Interviewer: Which surface of the target, a general stress protein from Xanthomonas, does this nanobody cover?

Designer: A largely hydrophobic helical stretch and the neighbouring strands, bordered by charged residues. Every structure and outcome here is computed, with none measured by experiment.

Interviewer: The target sequence is: MQFQERSKSIRQLAELIRGVDIAMFTTVSADGRLVSRPLGTQEVEFDGDLWFATAADSPKVAEIAADPRVNVAYASASKNTYVSVAGTARVIHDRAKIDELWSPAMKVFFPGGKDDPNLRLIHVRAESAEYWDGPSGLLGKALYFVMTAVTDDTGSLSDNRVVDLK

The starting nanobody, our first template, is: QVQLQESGGGLVQAGGSLRLSCAVSGSTFGILAFDWYRQAPGKQRELVASLLIDGSTVYADSVKGRFTITRDNAKNTVYLQMNSLKPEDTAVYYCHANRALDLSEPNFVRYWGQGTQVTVSS

Predicted complex (target, then binder):
């Protein structure tokens, strides 16, 4: 049941953020402030992970390394739709994902192409979201899900730990 | 909202030609760069052709001289003319559009079509 509800929440969130061109991305700065900047969205179907290109020397890279807690916010006034995604981020270099996302237009920022040493990906693992949607979007709704491994649930083993008298 | 819709795919014999179309809705056609990607079963999606804002083009080595990307501003449409098709060109072809944001760091807004199947029989 937990997996089904998470899958439903992922599909709901994907529909809400579809077509939103720019997201606000919030990190924790070195002095503890919440700081935000716009990031262009990839318009890839949301599957629990969010991906953004970034420069290795960007301040947000160091911020994520020090504190991985982030927020990604989406707003569409035309759809009266607003989404706040809370999660954790890491900065990685993943050749397969770079190959998937790369286009020649990116050479403006990464003249070395796919191999540019300054090219990095931000990977955000979504942990929860809250949204406001449609004509009644004044009533907020929350989608809470945990994007953790589900293959090792020691709670299932609780029956094995119950009582040695058996 | 920018939306991309591909058409023109189908079954064609090796050596034949197809022209794919990508209709772009929305008011931003003129500031977009365009790409065509393809993905064969079990393979990663790969870049096929790009048309940059300045009119320059980029092609994958496997399609150079055979494929041509163009745009028609009056129809808000991007085309991929595919000639001398080979069975290796069999794939789902995706229209992709992007622009760099005018910001202080690398940022791109990206749009994808849903894809159109091209099948080249031997």
């Amino acid at each position: 049941m937990q997996f089904q509800e998470r899958s439903k929440s992922i599909r709901q969130l994907a529909e809400l953020i579809r077509g939103v061109d720019i997201a606000m991305f919030t990190t924790v700065s070195a002095d503890g402030r919440l700081v935000s900047r716009p990031l262009g969205t990839q318009e890839v179907e949301f599957d629990g992970d969010l991906w953004f290109a970034t420069a290795a020397d960007s301040p947000k890279v160091a911020e994520i390394a020090a504190d991985p807690r982030v927020n990604v916010a989406y707003a569409s006034a035309s759809k009266n739709t607003y989404v706040s995604v809370a999660g954790t981020a890491r900065v990685i270099h993943d050749r397969a994902k770079i190959d998937e996302l790369w286009s020649p237009a990116m050479k403006v920022f990464f003249p070395g192409g796919k191999d540019d040493p300054n090219l990095r990906l931000i990977h955000v693992r979504a942990e929860s979201a809250e949204y406001w949607d449609g004509p009644s979007g004044l009533l907020g709704k929350a989608l809470y899900f945990v994007m953790t491994a589900v293959t090792d649930d020691t709670g299932s083993l609780s029956d094995n730990r119950v009582v040695d008298l058996k | 909202q920018v939306q991309l819709q591909e058409s023109g795919g189908g079954l064609v014999q090796a050596g034949g030609s197809l022209r794919l179309s990508c209709a772009v809705s929305g008011s931003t056609f003129g500031i977009l760069a365009f790409d065509w990607y393809r993905q064969a079963p079990g393979k990663q999606r790969e870049l096929v052709a790009s048309l940059l804002i300045d009119g320059s083009t980029v092609y994958a080595d496997s399609v150079k001289g055979r494929f041509t990307i163009t745009r028609d501003n009056a129809k808000n449409t991007v085309y991929l003319q595919m000639n001398s098709l080979k069975p290796e060109d069999t794939a789902v072809y995706y229209c992709h559009a992007n622009r760099a944001l005018d910001l202080s760091e690398p940022n791109f807004v990206r749009y994808w079509g849903q894809g159109t199947q091209v099948t080249v029989s031997s």

Numbering runs sequentially along each chain, not by an antibody scheme. Does the CDR3 swap P106Q improve complementarity with the target?

Designer: No, predicted binding worsens sharply. The proline rests against the target's T54, A55, F109 and F110, while the glutamine variant finds no reliable placement. A compact ring may suit this hydrophobic spot better than a flexible amide.

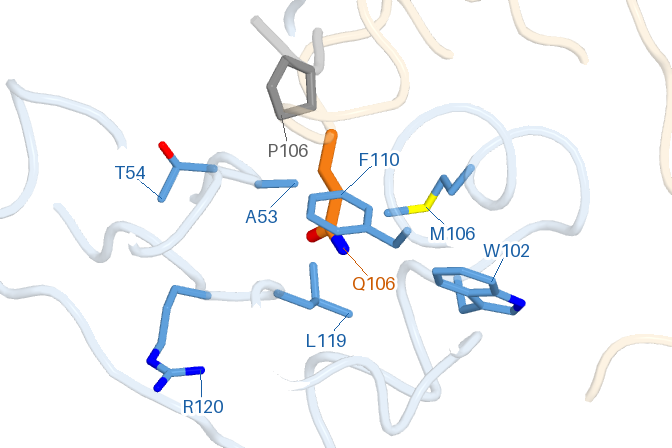
P106Q laid onto the earlier design's pose near target T54 and F110, with the old side chain gray, the new orange and target residues blue. In every panel, a dashed line is a polar contact in that particular model; the text goes by what most predictions agree on, which may be fewer bonds.

Interviewer: How do P106Y and N107Y together change binding?

Designer: They erode predicted binding severely. The binder's N107 hydrogen-bonds to the backbone of target P38 and G40, but with both tyrosines the docking becomes uncertain. Crowding is plausible, though neither swap can be singled out.

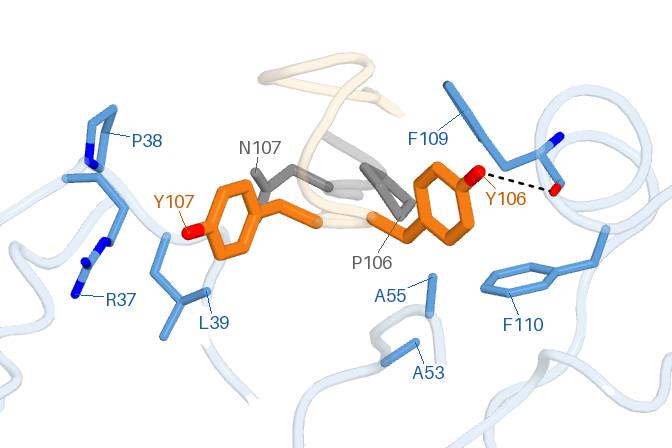
P106Y and N107Y near target P38, L39 and F109.

Interviewer: Is E105V, also in CDR3, expected to bind less well than the template?

Designer: Yes, much weaker binding is predicted. The glutamate hydrogen-bonds to target S58 and forms a salt bridge with K60. Valine's side chain can do neither, and no dependable pose emerges.

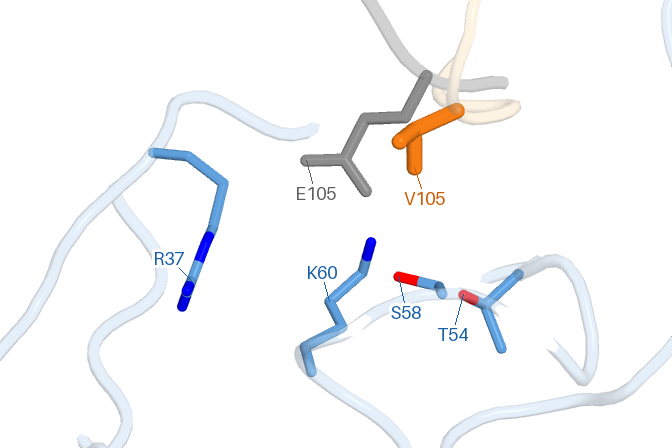
E105V near target S58 and K60.

Interviewer: Is D102F with V109I, both in CDR3, predicted to let the binder engage more strongly?

Designer: Yes, more strongly in the prediction, so this becomes the template. The aspartate has no steady partner, whereas phenylalanine meets target P38. Isoleucine keeps valine's contact with target D21 but leaves G40. The added hydrophobic surface may outweigh the binder's E105 losing its polar bonds, but the swaps share the credit.

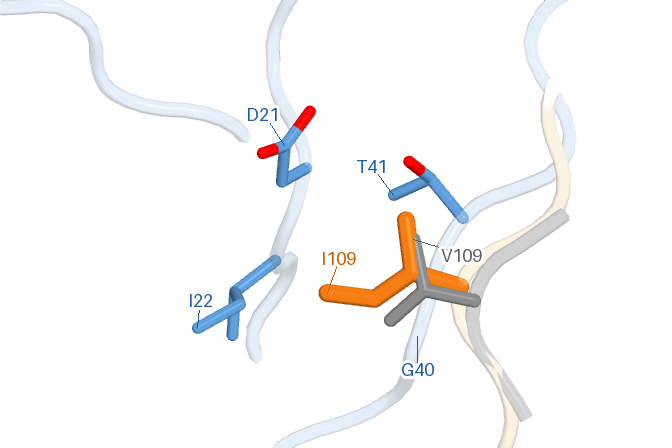
V109I near target D21, I22 and G40.

Interviewer: Is the CDR3 variant F108L predicted to bind more tightly than that template?

Designer: Yes, it is, and we carry it forward. Phenylalanine touches target A105, M106 and F109, and leucine only A105. However, the pose shifts: the binder's framework gives up hydrogen bonds, while its E105 regains the K60 salt bridge and lies along target R37 and L39. The smaller side chain may let the loop seat better.

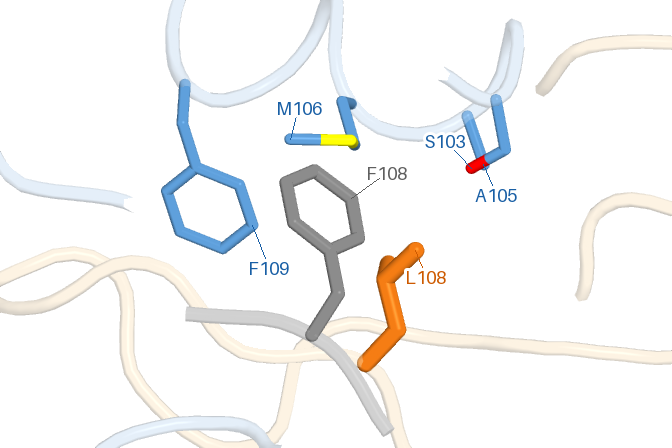
F108L near target A105, M106 and F109.

Interviewer: Does N107D improve the fit?

Designer: No, modelled binding falls steeply. In this template the asparagine lies against target I22. Aspartate instead hydrogen-bonds to the backbone of target G40, the pose moves, and the binder's P106 loses its own bond to G40. A charge may be costly in such hydrophobic surroundings.

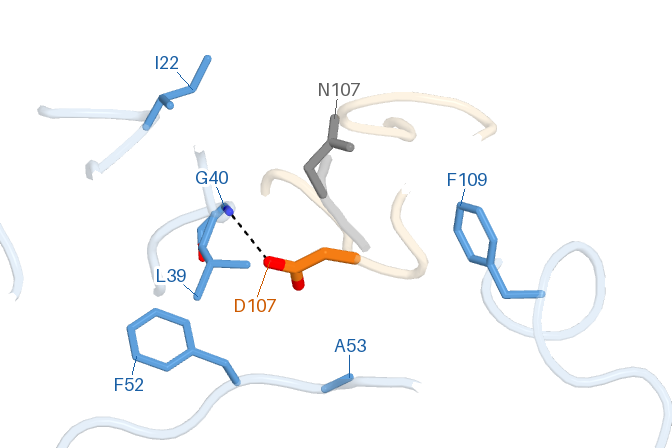
N107D near target I22 and G40.

Interviewer: What do the CDR2 swaps S50E and L52F do to binding?

Designer: They greatly erode it in the model. Both original residues touch target P104. Glutamate stays there, but phenylalanine moves to target K107, and the binder's V58 loses P104. The larger pair may disrupt the fit around that proline.

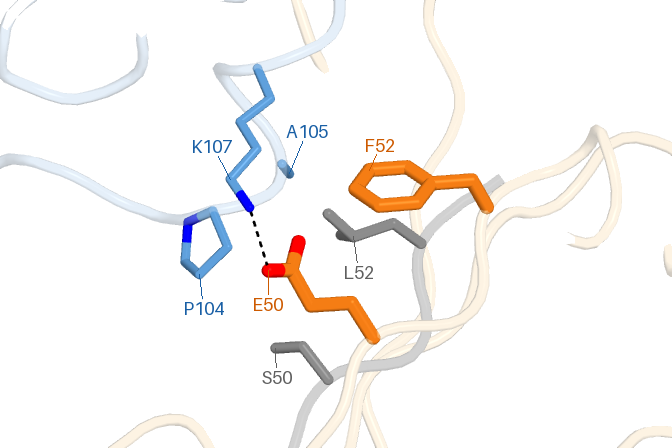
S50E and L52F near target P104 and K107.

Interviewer: Would L108R be predicted to bind less well?

Designer: Yes, far weaker binding is expected. Leucine touches target A105, whereas arginine lies against M106. A long, charged side chain probably suits this nonpolar helix face poorly.

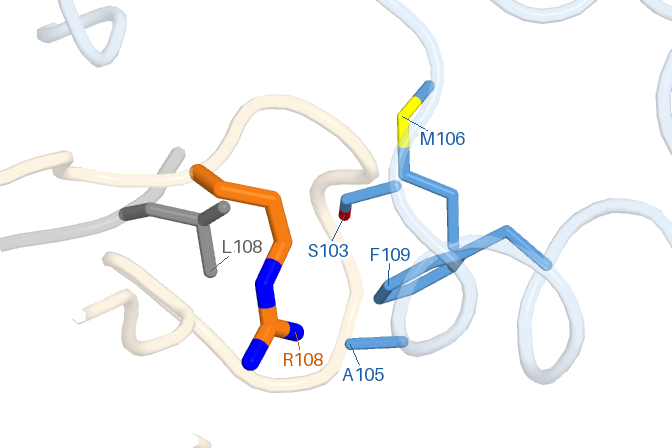
L108R near target A105 and M106.

Interviewer: Will N107S strengthen the modelled engagement?

Designer: No, it is predicted to bind about as strongly, so the template keeps asparagine. Serine only grazes target I22, G40 and F109, but the binder's L101 picks up I22 and its L108 reaches F109. These neighbours may compensate.

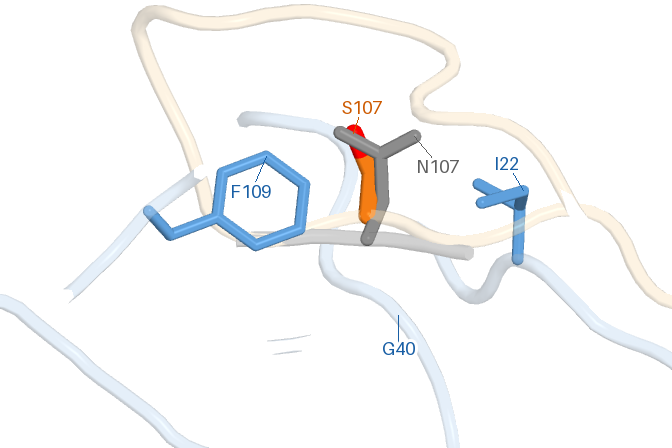
N107S near target I22, G40 and F109.

Interviewer: Is N107Q expected to bind more tightly than the template?

Designer: No, far less tightly by prediction. Asparagine fits against target I22, but glutamine yields no trustworthy pose. It is just one methylene longer, which suggests little spare room.

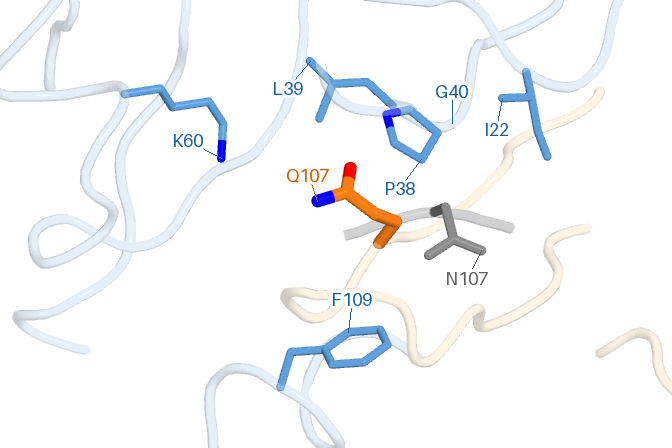
N107Q near target I22, G40 and F109.

Interviewer: Does A33S, in CDR1, improve complementarity?

Designer: Yes, computed binding improves, and this is the new template. Alanine has no lasting contact, and serine merely brushes target A105. The benefit looks indirect: the binder's L52 gains target K107, its N98 gains A105, and its L108 gains F109.

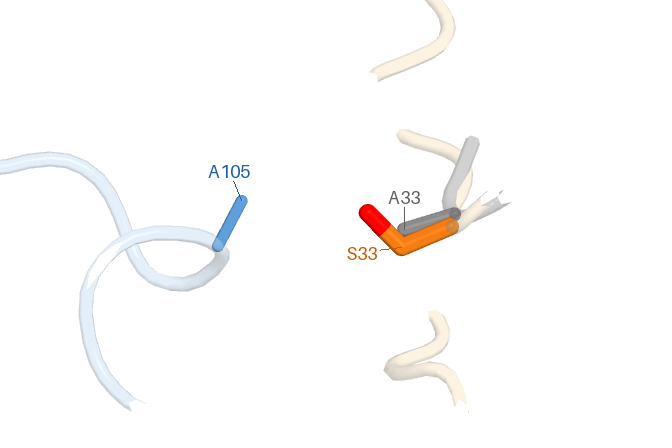
A33S near target A105.

Interviewer: How does going back with L108F change binding?

Designer: It erodes predicted binding. Phenylalanine keeps leucine's partners, target A105 and F109, and adds M106 and a hydrogen bond from its backbone to Q42. But the pose shifts, parting the binder's L52, A100 and E105 from target K107, F109 and R37, respectively. More contact at one position can apparently cost the fit elsewhere.

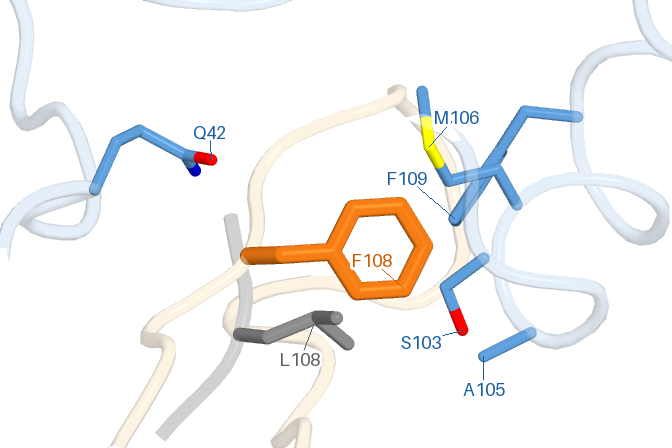
L108F near target Q42, A105, M106 and F109.

Interviewer: Is weaker binding expected from P106Q on this template?

Designer: Yes, weaker binding is predicted, though the drop is smaller than before. Glutamine keeps the backbone bond to target G40 and contacts with A53, F109 and F110, but loses T54. Proline probably fills the site better and stiffens the loop.

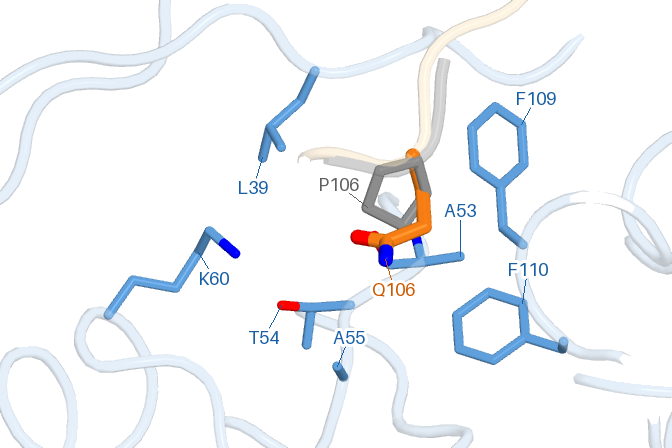
P106Q near target A53, T54, F109 and F110.

Interviewer: Is P106Q combined with R110S, also in CDR3, predicted to engage more strongly?

Designer: No, much less strongly in the model. The arginine forms salt bridges with target D21 and E43 and hydrogen-bonds to T41, whereas serine scarcely reaches T41. Glutamine also loses the backbone bond to target G40, so both positions give up their polar bonds.

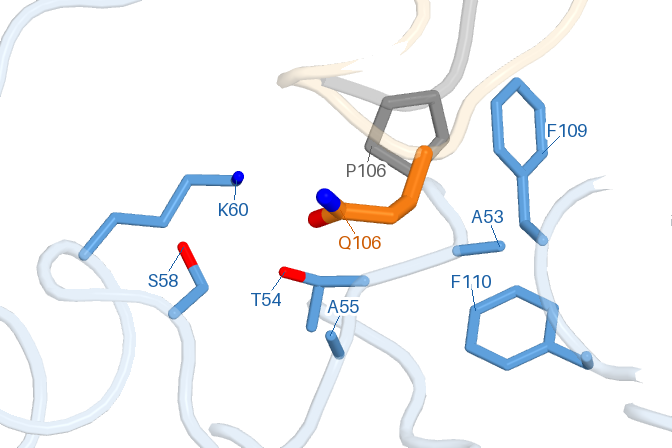
P106Q near target A55, F109 and F110.

Interviewer: Is R110S alone expected to bind more tightly than the template?

Designer: No, it is predicted to bind far less tightly. Serine touches target E43, but the salt bridges and the bonds to T41 vanish, and the binder's P106 loses its bond to G40. Arginine's reach and charge seem to anchor the loop at this acidic edge.

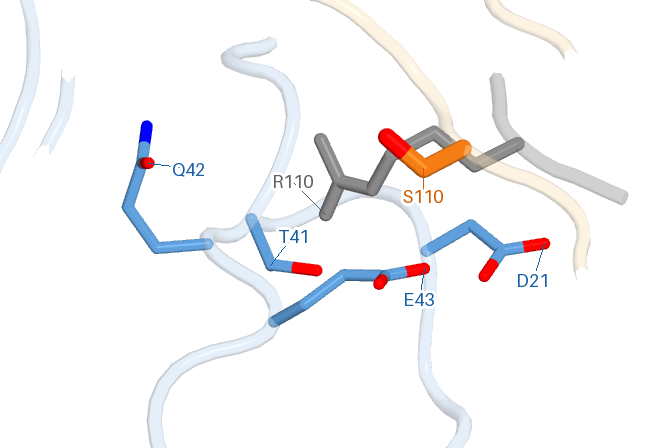
R110S near target D21, T41 and E43.

Interviewer: Does S50V make a better match with the target?

Designer: No, predicted binding worsens. Valine touches target P104 as serine does, but the binder's V58 loses P104 and its L52 loses K107. The branched side chain may nudge those neighbours away.

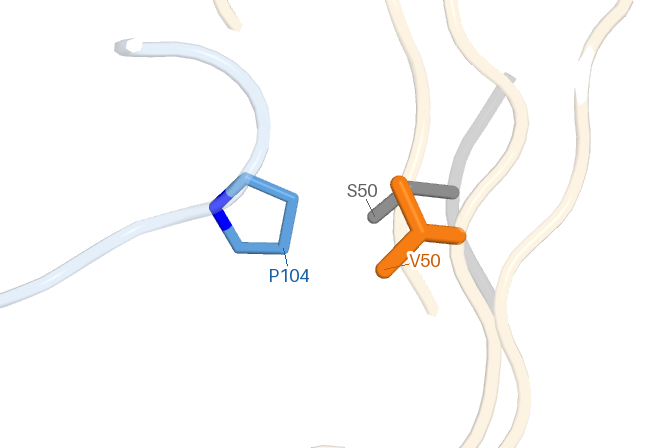
S50V near target P104.

Interviewer: How does P106G affect binding?

Designer: It erodes modelled binding heavily. Glycine makes only faint contact with target G40, A53, F109 and F110, and the backbone bond to G40 is gone. Removing the ring probably leaves a gap and a floppier loop.

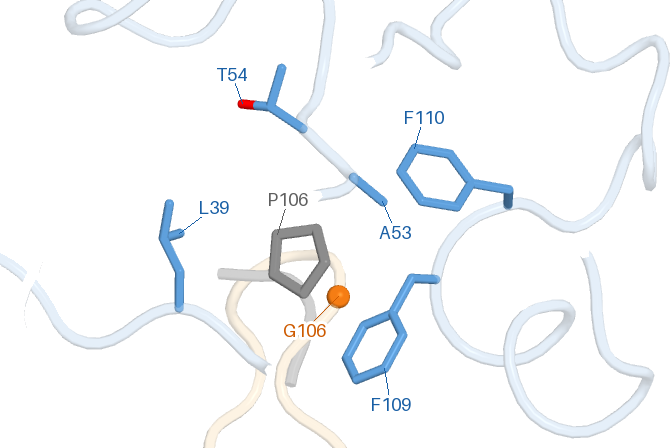
P106G near target A53, F109 and F110.

Interviewer: Would L108F with R110S be expected to bind less well?

Designer: Yes, much weaker binding is predicted. Phenylalanine adds target M106, and the pose shifts again. Serine makes backbone hydrogen bonds with target T41 and E43, but the salt bridges are lost. Each swap is unfavorable alone, and pairing them brings no rescue.

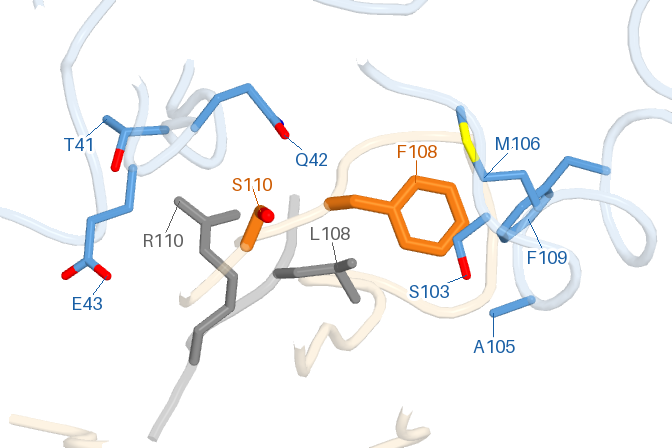
L108F and R110S near target T41, E43, M106 and F109.

Interviewer: Which design comes out best overall?

Designer: The template carrying A33S, D102F, F108L and V109I. It is predicted to bind far better than the start, with a confidently modelled interface.

Its sequence is: QVQLQESGGGLVQAGGSLRLSCAVSGSTFGILSFDWYRQAPGKQRELVASLLIDGSTVYADSVKGRFTITRDNAKNTVYLQMNSLKPEDTAVYYCHANRALFLSEPNLIRYWGQGTQVTVSS

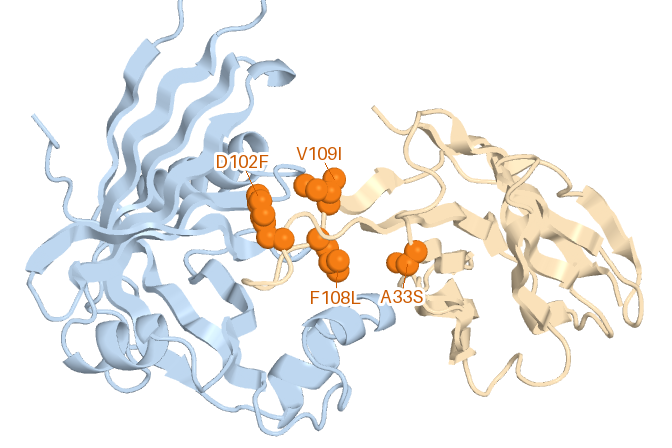
The final complex, with the target pale blue, the binder pale orange and side chains that differ from the start as orange spheres.

Interviewer: So what does this target want from a binder?

Designer: The predictions favor an interface carried mainly by the binder's CDR3. They favor proline at 106 against target A53, T54, F109 and F110, flanked by complementary charges: glutamate at 105 for target K60, and arginine at 110 for target D21 and E43. Position 107 suits a small, neutral asparagine or serine, and 108 suits leucine against the target's helix. Phenylalanine at 102 and isoleucine at 109 are favored as a pair. Outside CDR3, serine is preferred at 33, and serine at 50 with leucine at 52 fits around target P104.

The predictions argue against replacing the proline, removing either flanking charge, lengthening or charging 107, putting phenylalanine or arginine at 108, and enlarging 50.